Mutating a minibinder against a DUF2513 domain-containing protein

The target, a DUF2513 domain-containing protein from Negativicutes: MKLDYDLIRDLLIKTEEMTDGVSGYVFNNYCLSFKDVERIKLRYHLKYLYNIGFIESLSKCNSTNIERLVIIDITPAGREYLDNIRNISVWNKTKSIIYKFGSPVTVSMVSNIAASLVKHSLGLG

The starting design, an 84-residue minibinder: SPERERIKAAHAKVMDLIFDAEERGSDEGLDERIKALAKEMTLKANESLRRLHKKNAEGSPLIAQAFKLAEVRVKEVKASGGNN

Predicted complex (target, then binder):
Amino acid sequence: MKLDYDLIRDLLIKTEEMTDGVSGYVFNNYCLSFKDVERIKLRYHLKYLYNIGFIESLSKCNSTNIERLVIIDITPAGREYLDNIRNISVWNKTKSIIYKFGSPVTVSMVSNIAASLVKHSLGLG
Amino acid sequence: SPERERIKAAHAKVMDLIFDAEERGSDEGLDERIKALAKEMTLKANESLRRLHKKNAEGSPLIAQAFKLAEVRVKEVKASGGNN
């Protein structure tokens, strides 16, 4: 499944809002829904975020128990990524660059594009 | 921190009971087991479990049931003057 980088951003924002390192939040369990996203797509993206170390879970998860995922925090790596793409103007410009190429990009590439745009925007004042 | 890890471990036990009940398709005995765990958990752990309830309970009747029991326990401890 292709990564939906808008969904990744939305999930990280929601994780930051709903968690405090102790209290958990459950997206993809027992009929939870998020922004009318199909459950298969939501499950795929939550599994991806867990596997790349952007979200912290209450208990260790793998491919067989990801449906038991309880998110308790955003990780330092997840926060660094979110901070690069948090600003909506930066995010919209980042998306425009990514979609112009018509190819999938990595989370690293997305982060690097956004960080570069932040740097240039500060220079434009 | 050791305290944060103890709270996480307590939550994991409660969530495992809930997930097991969901897989069984039955909440038989769930209230008694969660009530017993809530008595063994610290006030901080019960307060953390209670905060999780409202945001997750709308999608899961079993989560709502478990967190209602944690809320009762917090009220009992505070009513008895046991704030720690």

The site includes a target loop from D20 to V26, the nearby N29 and Y30, and a nonpolar patch of L58, V70 and I72, along with the charged E56 and R68. The binder's first helix lies across the patch and reaches both charges, while its third helix meets the loop. All structures and binding outcomes here come from computation, and none has been measured. Each mutant is made from the running best, initially the starting design, and compared with it.

What does D16S/F19Y do in the first helix? It is predicted to weaken binding greatly. Binder D16 forms a salt bridge with target R68, and F19 rests against target N29, Y30, R68 and V70. The mutant has no reliable pose, so its contacts are unknown. Either the lost charge or the added ring hydroxyl could be responsible.

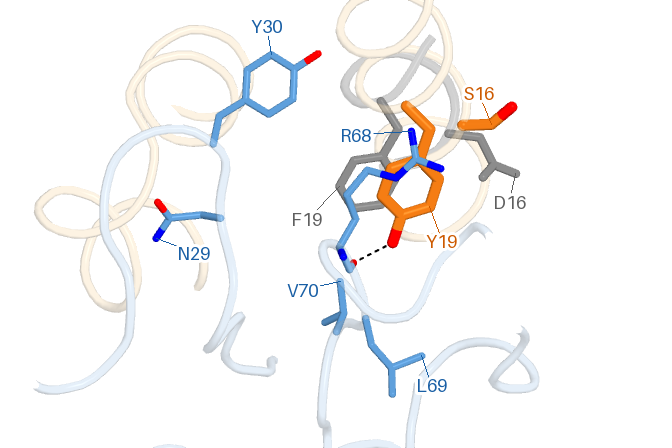
D16S/F19Y, with old side chains in gray, new ones in orange, and target N29, Y30, R68, L69 and V70 in blue. These views use one predicted model apiece and draw its polar contacts as dashes; a bond that most other predictions lack is treated as absent in the text.

How does S60M, in a binder loop, fare? Predicted binding is sharply reduced. The small serine sits against target Y30, and the methionine mutant cannot be placed with confidence. There may be too little room for a longer side chain.

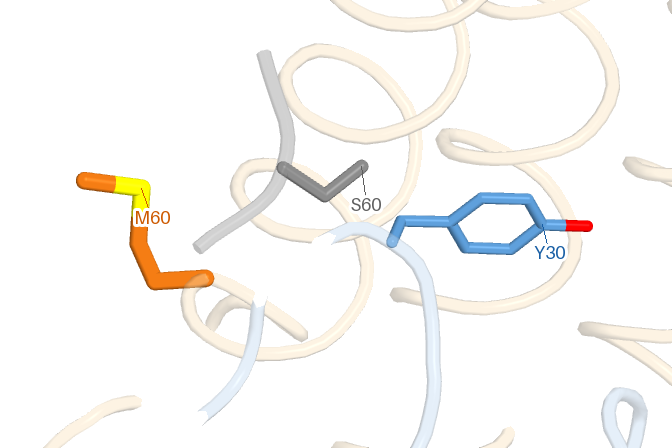
S60M beside target Y30, laid onto the earlier pose.

What follows from R4E/D16E in the first helix? This mutant is expected to be a much weaker binder. Binder R4 hydrogen-bonds to the target's G21 backbone, touches V22 and pairs with E56, which a glutamate would probably repel. D16E keeps the charge facing target R68 but lengthens its reach. No dependable pose emerges, and the two effects cannot be separated.

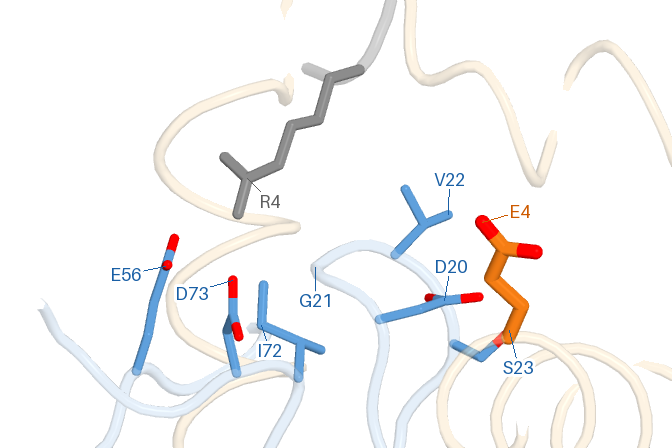
R4E on the earlier pose, near target G21, V22, E56 and D73.

What about A12N, in the same helix? The modelled interface deteriorates badly, leaving the binder's placement uncertain. Binder A12 lies against target L58, and a larger, polar asparagine plausibly fits poorly on that nonpolar surface.

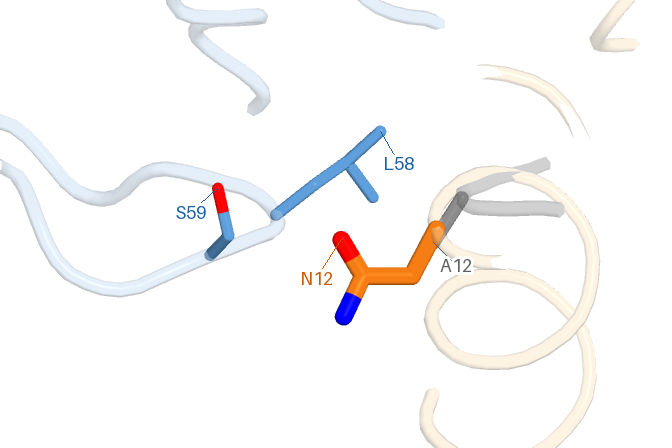
A12N with target L58 and S59.

How does F19Q compare? It is predicted to weaken binding greatly, with no trustworthy pose. Glutamine lacks the broad aromatic face that binder F19 presents to target Y30, V70 and their neighbours, which may explain the loss.

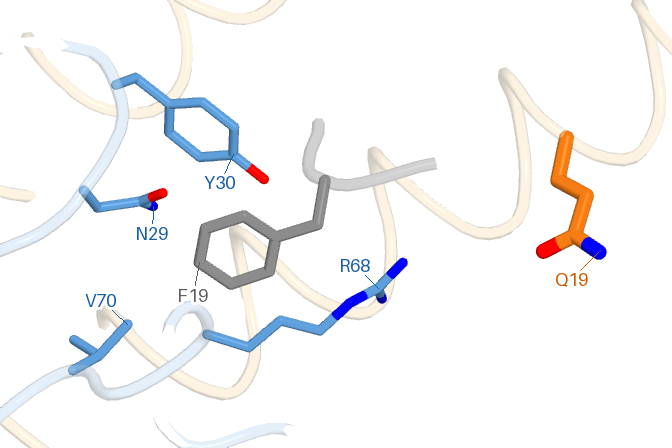
F19Q on the earlier pose, among target N29, Y30, R68 and V70.

What happens with F19D/E22W? Predicted binding falls steeply. Both first-helix residues originally touch target Y30, and their new contacts cannot be established. Adding a ring at position 22 apparently does not make up for removing one at 19.

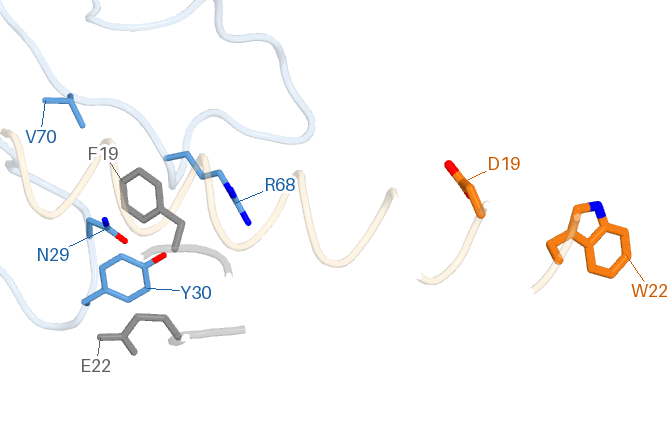
F19D/E22W on the earlier pose, with target N29, Y30, R68 and V70.

And F19D alone? It is also expected to be a much weaker binder, again without a settled pose. This mutation is therefore enough for a large loss, perhaps because it puts a short, charged group where a ring was packed. The effect of E22W itself remains unknown.

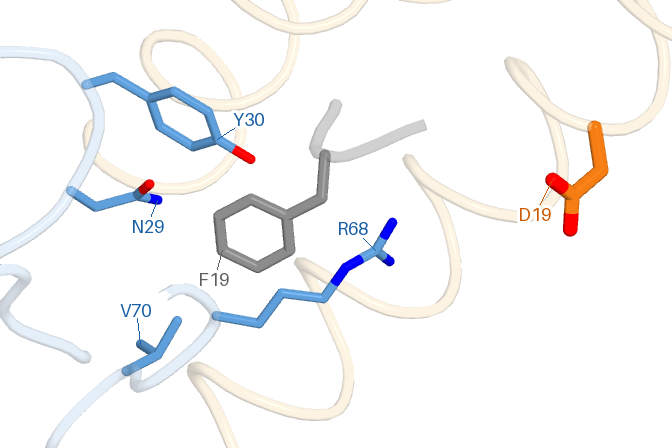
F19D on the earlier pose, facing target N29, Y30, R68 and V70.

What does E23D do in the first helix? Predicted binding is reduced. Binder E23 forms a salt bridge with target R68. Aspartate keeps the charge but is one carbon shorter, so it may reach less well, though the pose is too uncertain to confirm this.

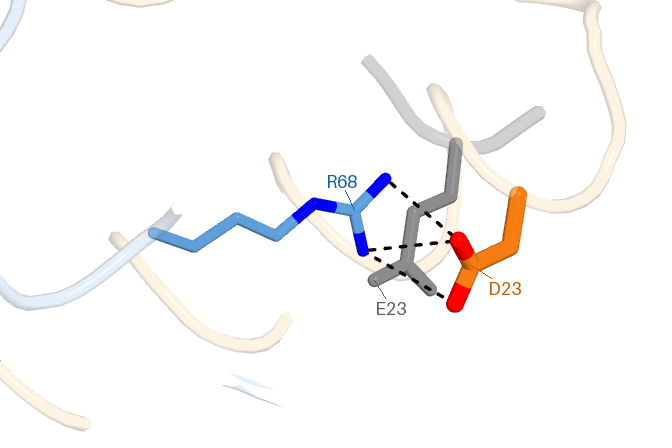
E23D with target R68.

How does the binder respond to D20N/L52K? The modelled interface deteriorates severely, and no clear pose remains. Binder D20, in the first helix, gives up the charge that pairs with target R68. Binder L52, in the third helix, trades a nonpolar side chain lying on target G24 for a charged one. Either could be costly.

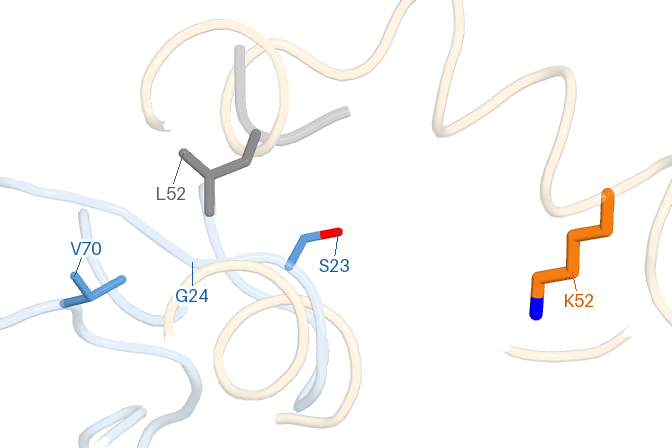
L52K on the earlier pose, near target S23, G24 and V70.

What is the effect of D16Y? It is predicted to weaken binding greatly. Tyrosine cannot reproduce the salt bridge to target R68, and the mutant finds no reliable placement. Together with the earlier paired mutations, this suggests that a short acid suits position 16.

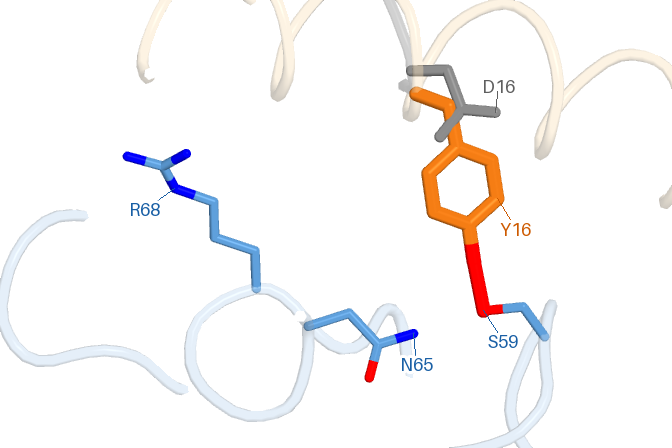
D16Y with target S59, N65 and R68.

Where does F19K leave the design? Predicted binding is much reduced, and the pose is unresolved. Lysine removes the ring and would bring a positive charge near target R68. Since neutral, negative and positive replacements all fare poorly, lost phenyl packing is the likeliest shared cause.

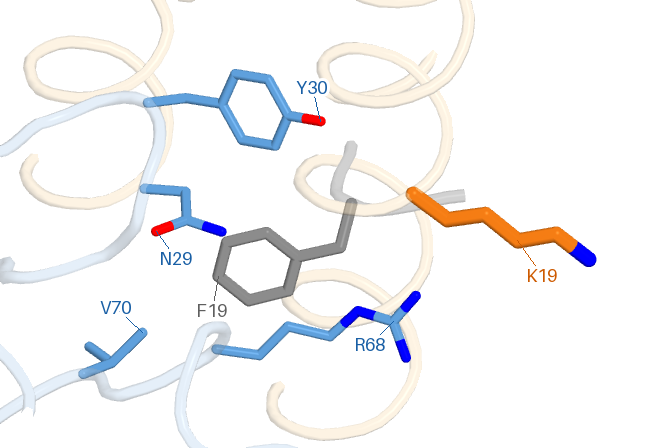
F19K among target N29, Y30, R68 and V70.

What comes of L52S/N56F in the third helix? The mutant is expected to bind far more weakly, and its contacts are uncertain. Binder N56 hydrogen-bonds to the backbone of target G24 and V26, which a phenylalanine side chain cannot do. Serine also offers target G24 less surface than L52 does, so both mutations may contribute.

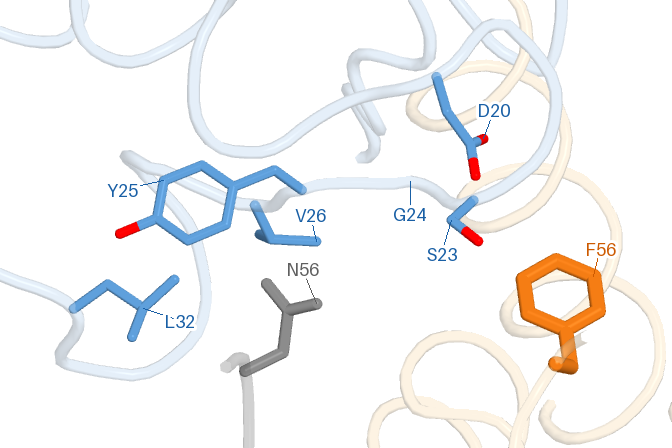
N56F on the earlier pose, beside target G24, Y25 and V26.

What does K39A/N46L do in the second and third helices? It is predicted to strengthen binding greatly and becomes the running best. Neither position holds a steady target contact before or after. Elsewhere, the binder's L52 backbone gains a hydrogen bond to target S23 and binder K55 meets target G24, while binder H11 loses its hydrogen bond to the target's V22 backbone. These shifts do not clearly explain the gain. Alanine and leucine both favor helices and may steady the fold, but neither can be credited alone.

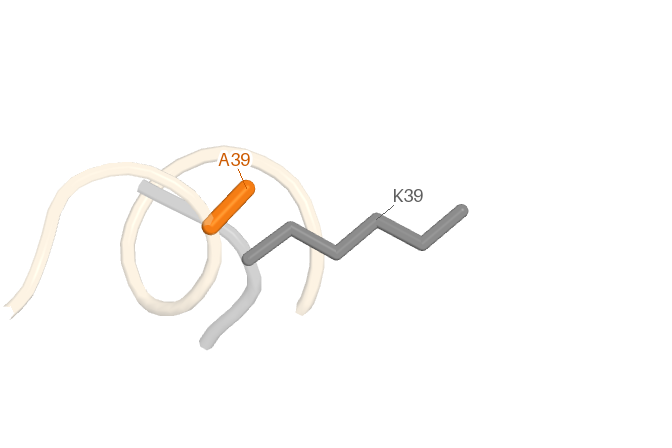
K39A, with no target residue close enough to draw.

How does E22K fare on this background? Predicted binding is reduced. Binder E22 has no lasting target contact in the running best, and lysine only grazes target N29. Binder H11 gains contact with target V22, but binder L52 and K55 lose hydrogen bonds to target S23, so the cost may be indirect.

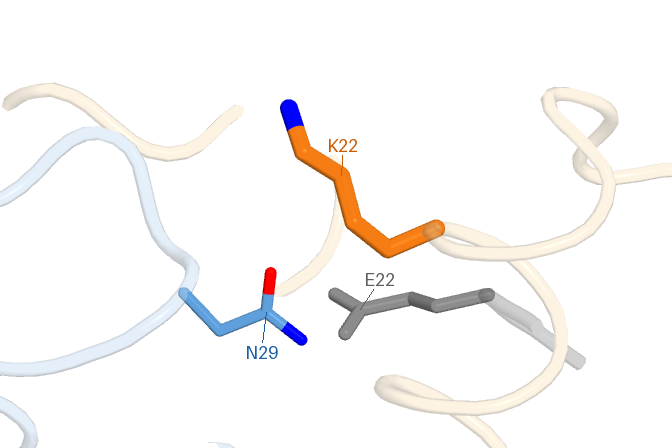
E22K with target N29.

What about S48A in the third helix? The modelled interface improves, and S48A joins K39A/N46L in the running best. Serine only brushes target V22 and S23, whereas alanine settles against V22, probably a better match for that nonpolar side chain. The binder's E58 backbone also gains a hydrogen bond to target N29. The gain comes even though binder E5 nears the like-charged target E56, and binder M15 and K55 lose packing on target V70 and S23, respectively.

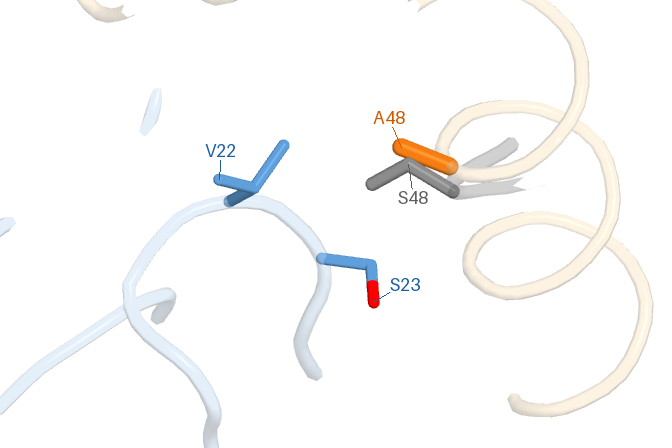
S48A with target V22 and S23.

What happens with E23S? It is predicted to weaken binding greatly. The salt bridge to target R68 dwindles to a glancing contact, and packing shifts around binder M15, F19 and K55. Taken with E23D, this suggests that position 23 needs both charge and length.

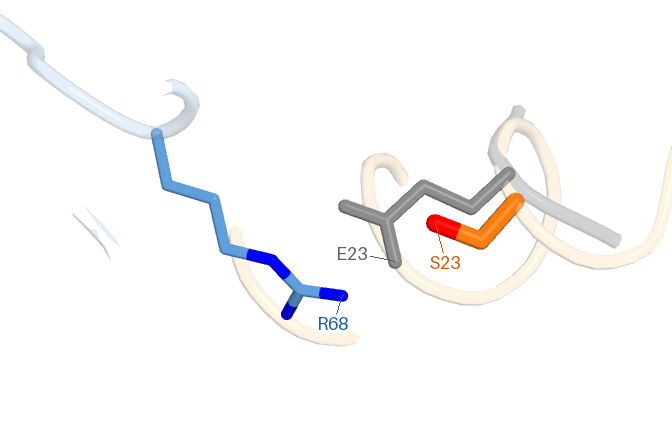
E23S with target R68, the old binder laid onto the new pose.

How does E58I, in a binder loop, compare? Predicted binding drops sharply. The backbone hydrogen bond to target N29 disappears, and isoleucine makes no stable contact, although binder F19 and E22 now touch target Y30. Because the lost bond comes from the backbone, the branched side chain may act by reshaping the loop.

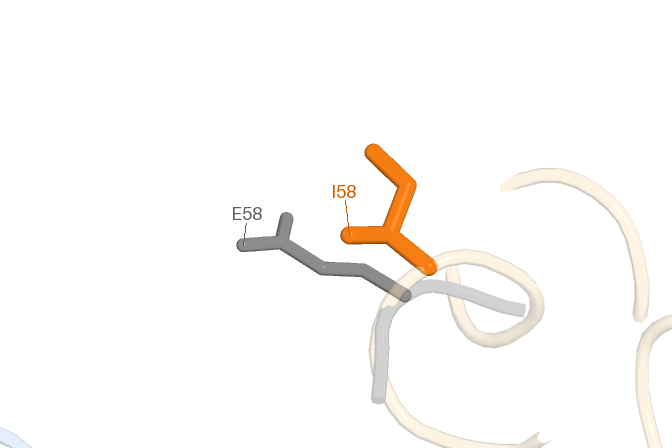
E58I, the old binder laid onto the new pose, with no target residue near enough to draw.

What does H11D do in the first helix? The mutant is expected to be a much weaker binder. Aspartate touches target L58 as histidine does, but the pose shifts. Binder R4 loses its hydrogen bond to target G21 and binder K8 its salt bridge to target E56, and new hydrogen bonds to target Y30 and G24 do not compensate. A charge against leucine may be what displaces the helix.

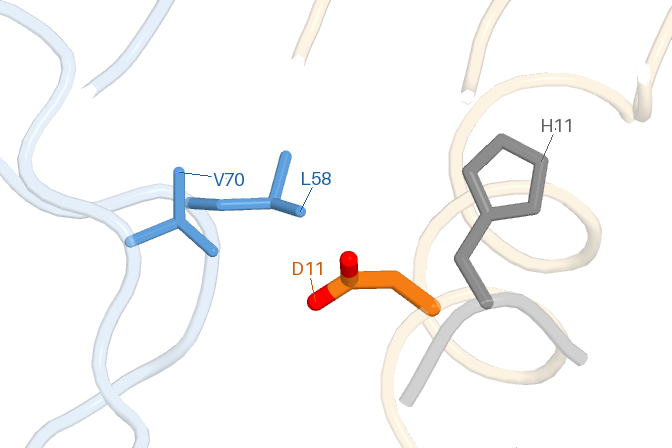
H11D with target L58 and V70, the old binder laid onto the new pose.

The best design overall carries K39A/N46L/S48A. Its interface is confidently modelled, and it is predicted to bind much more strongly than the start.

Its sequence: SPERERIKAAHAKVMDLIFDAEERGSDEGLDERIKALAAEMTLKALEALRRLHKKNAEGSPLIAQAFKLAEVRVKEVKASGGNN

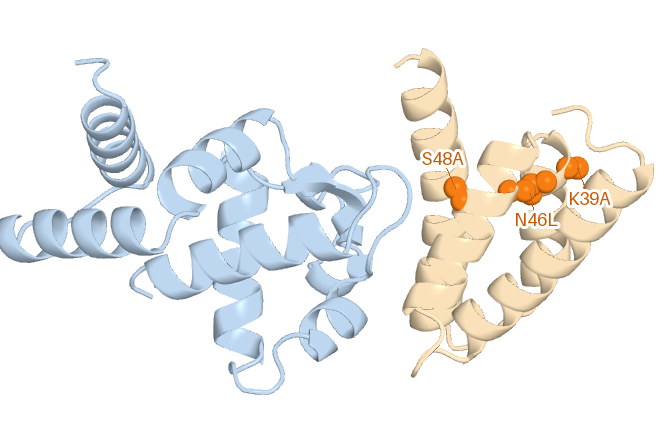
The final complex, with the target pale blue, the binder pale orange and the K39A/N46L/S48A side chains as orange spheres.

On the binder's first helix, the predictions favor charges that complement the target: basic R4 and K8 toward target E56, with R4 also reaching target D73, and acidic D16, D20 and full-length E23 around target R68. Between them, binder H11, a small A12 and M15 cover target L58, and the phenyl ring of F19 rests on target V26, R68 and V70.

Along the target's loop, the favored design places a small nonpolar A48 on target V22, L52 on target S23 and G24, and R51 opposite target D20. Binder K55 and N56 hydrogen-bond to the target's backbone, and the binder's E58 backbone bonds to target N29. Several of these roles rest only on modelled contacts or paired mutations. Away from the interface, the predictions favor binder A39 and L46 together. They argue against polar or charged replacements for binder F19, extra bulk at A12 or S60, an acid at H11, lysine at E22, isoleucine at E58, and shortening or removing the acids that face target R68.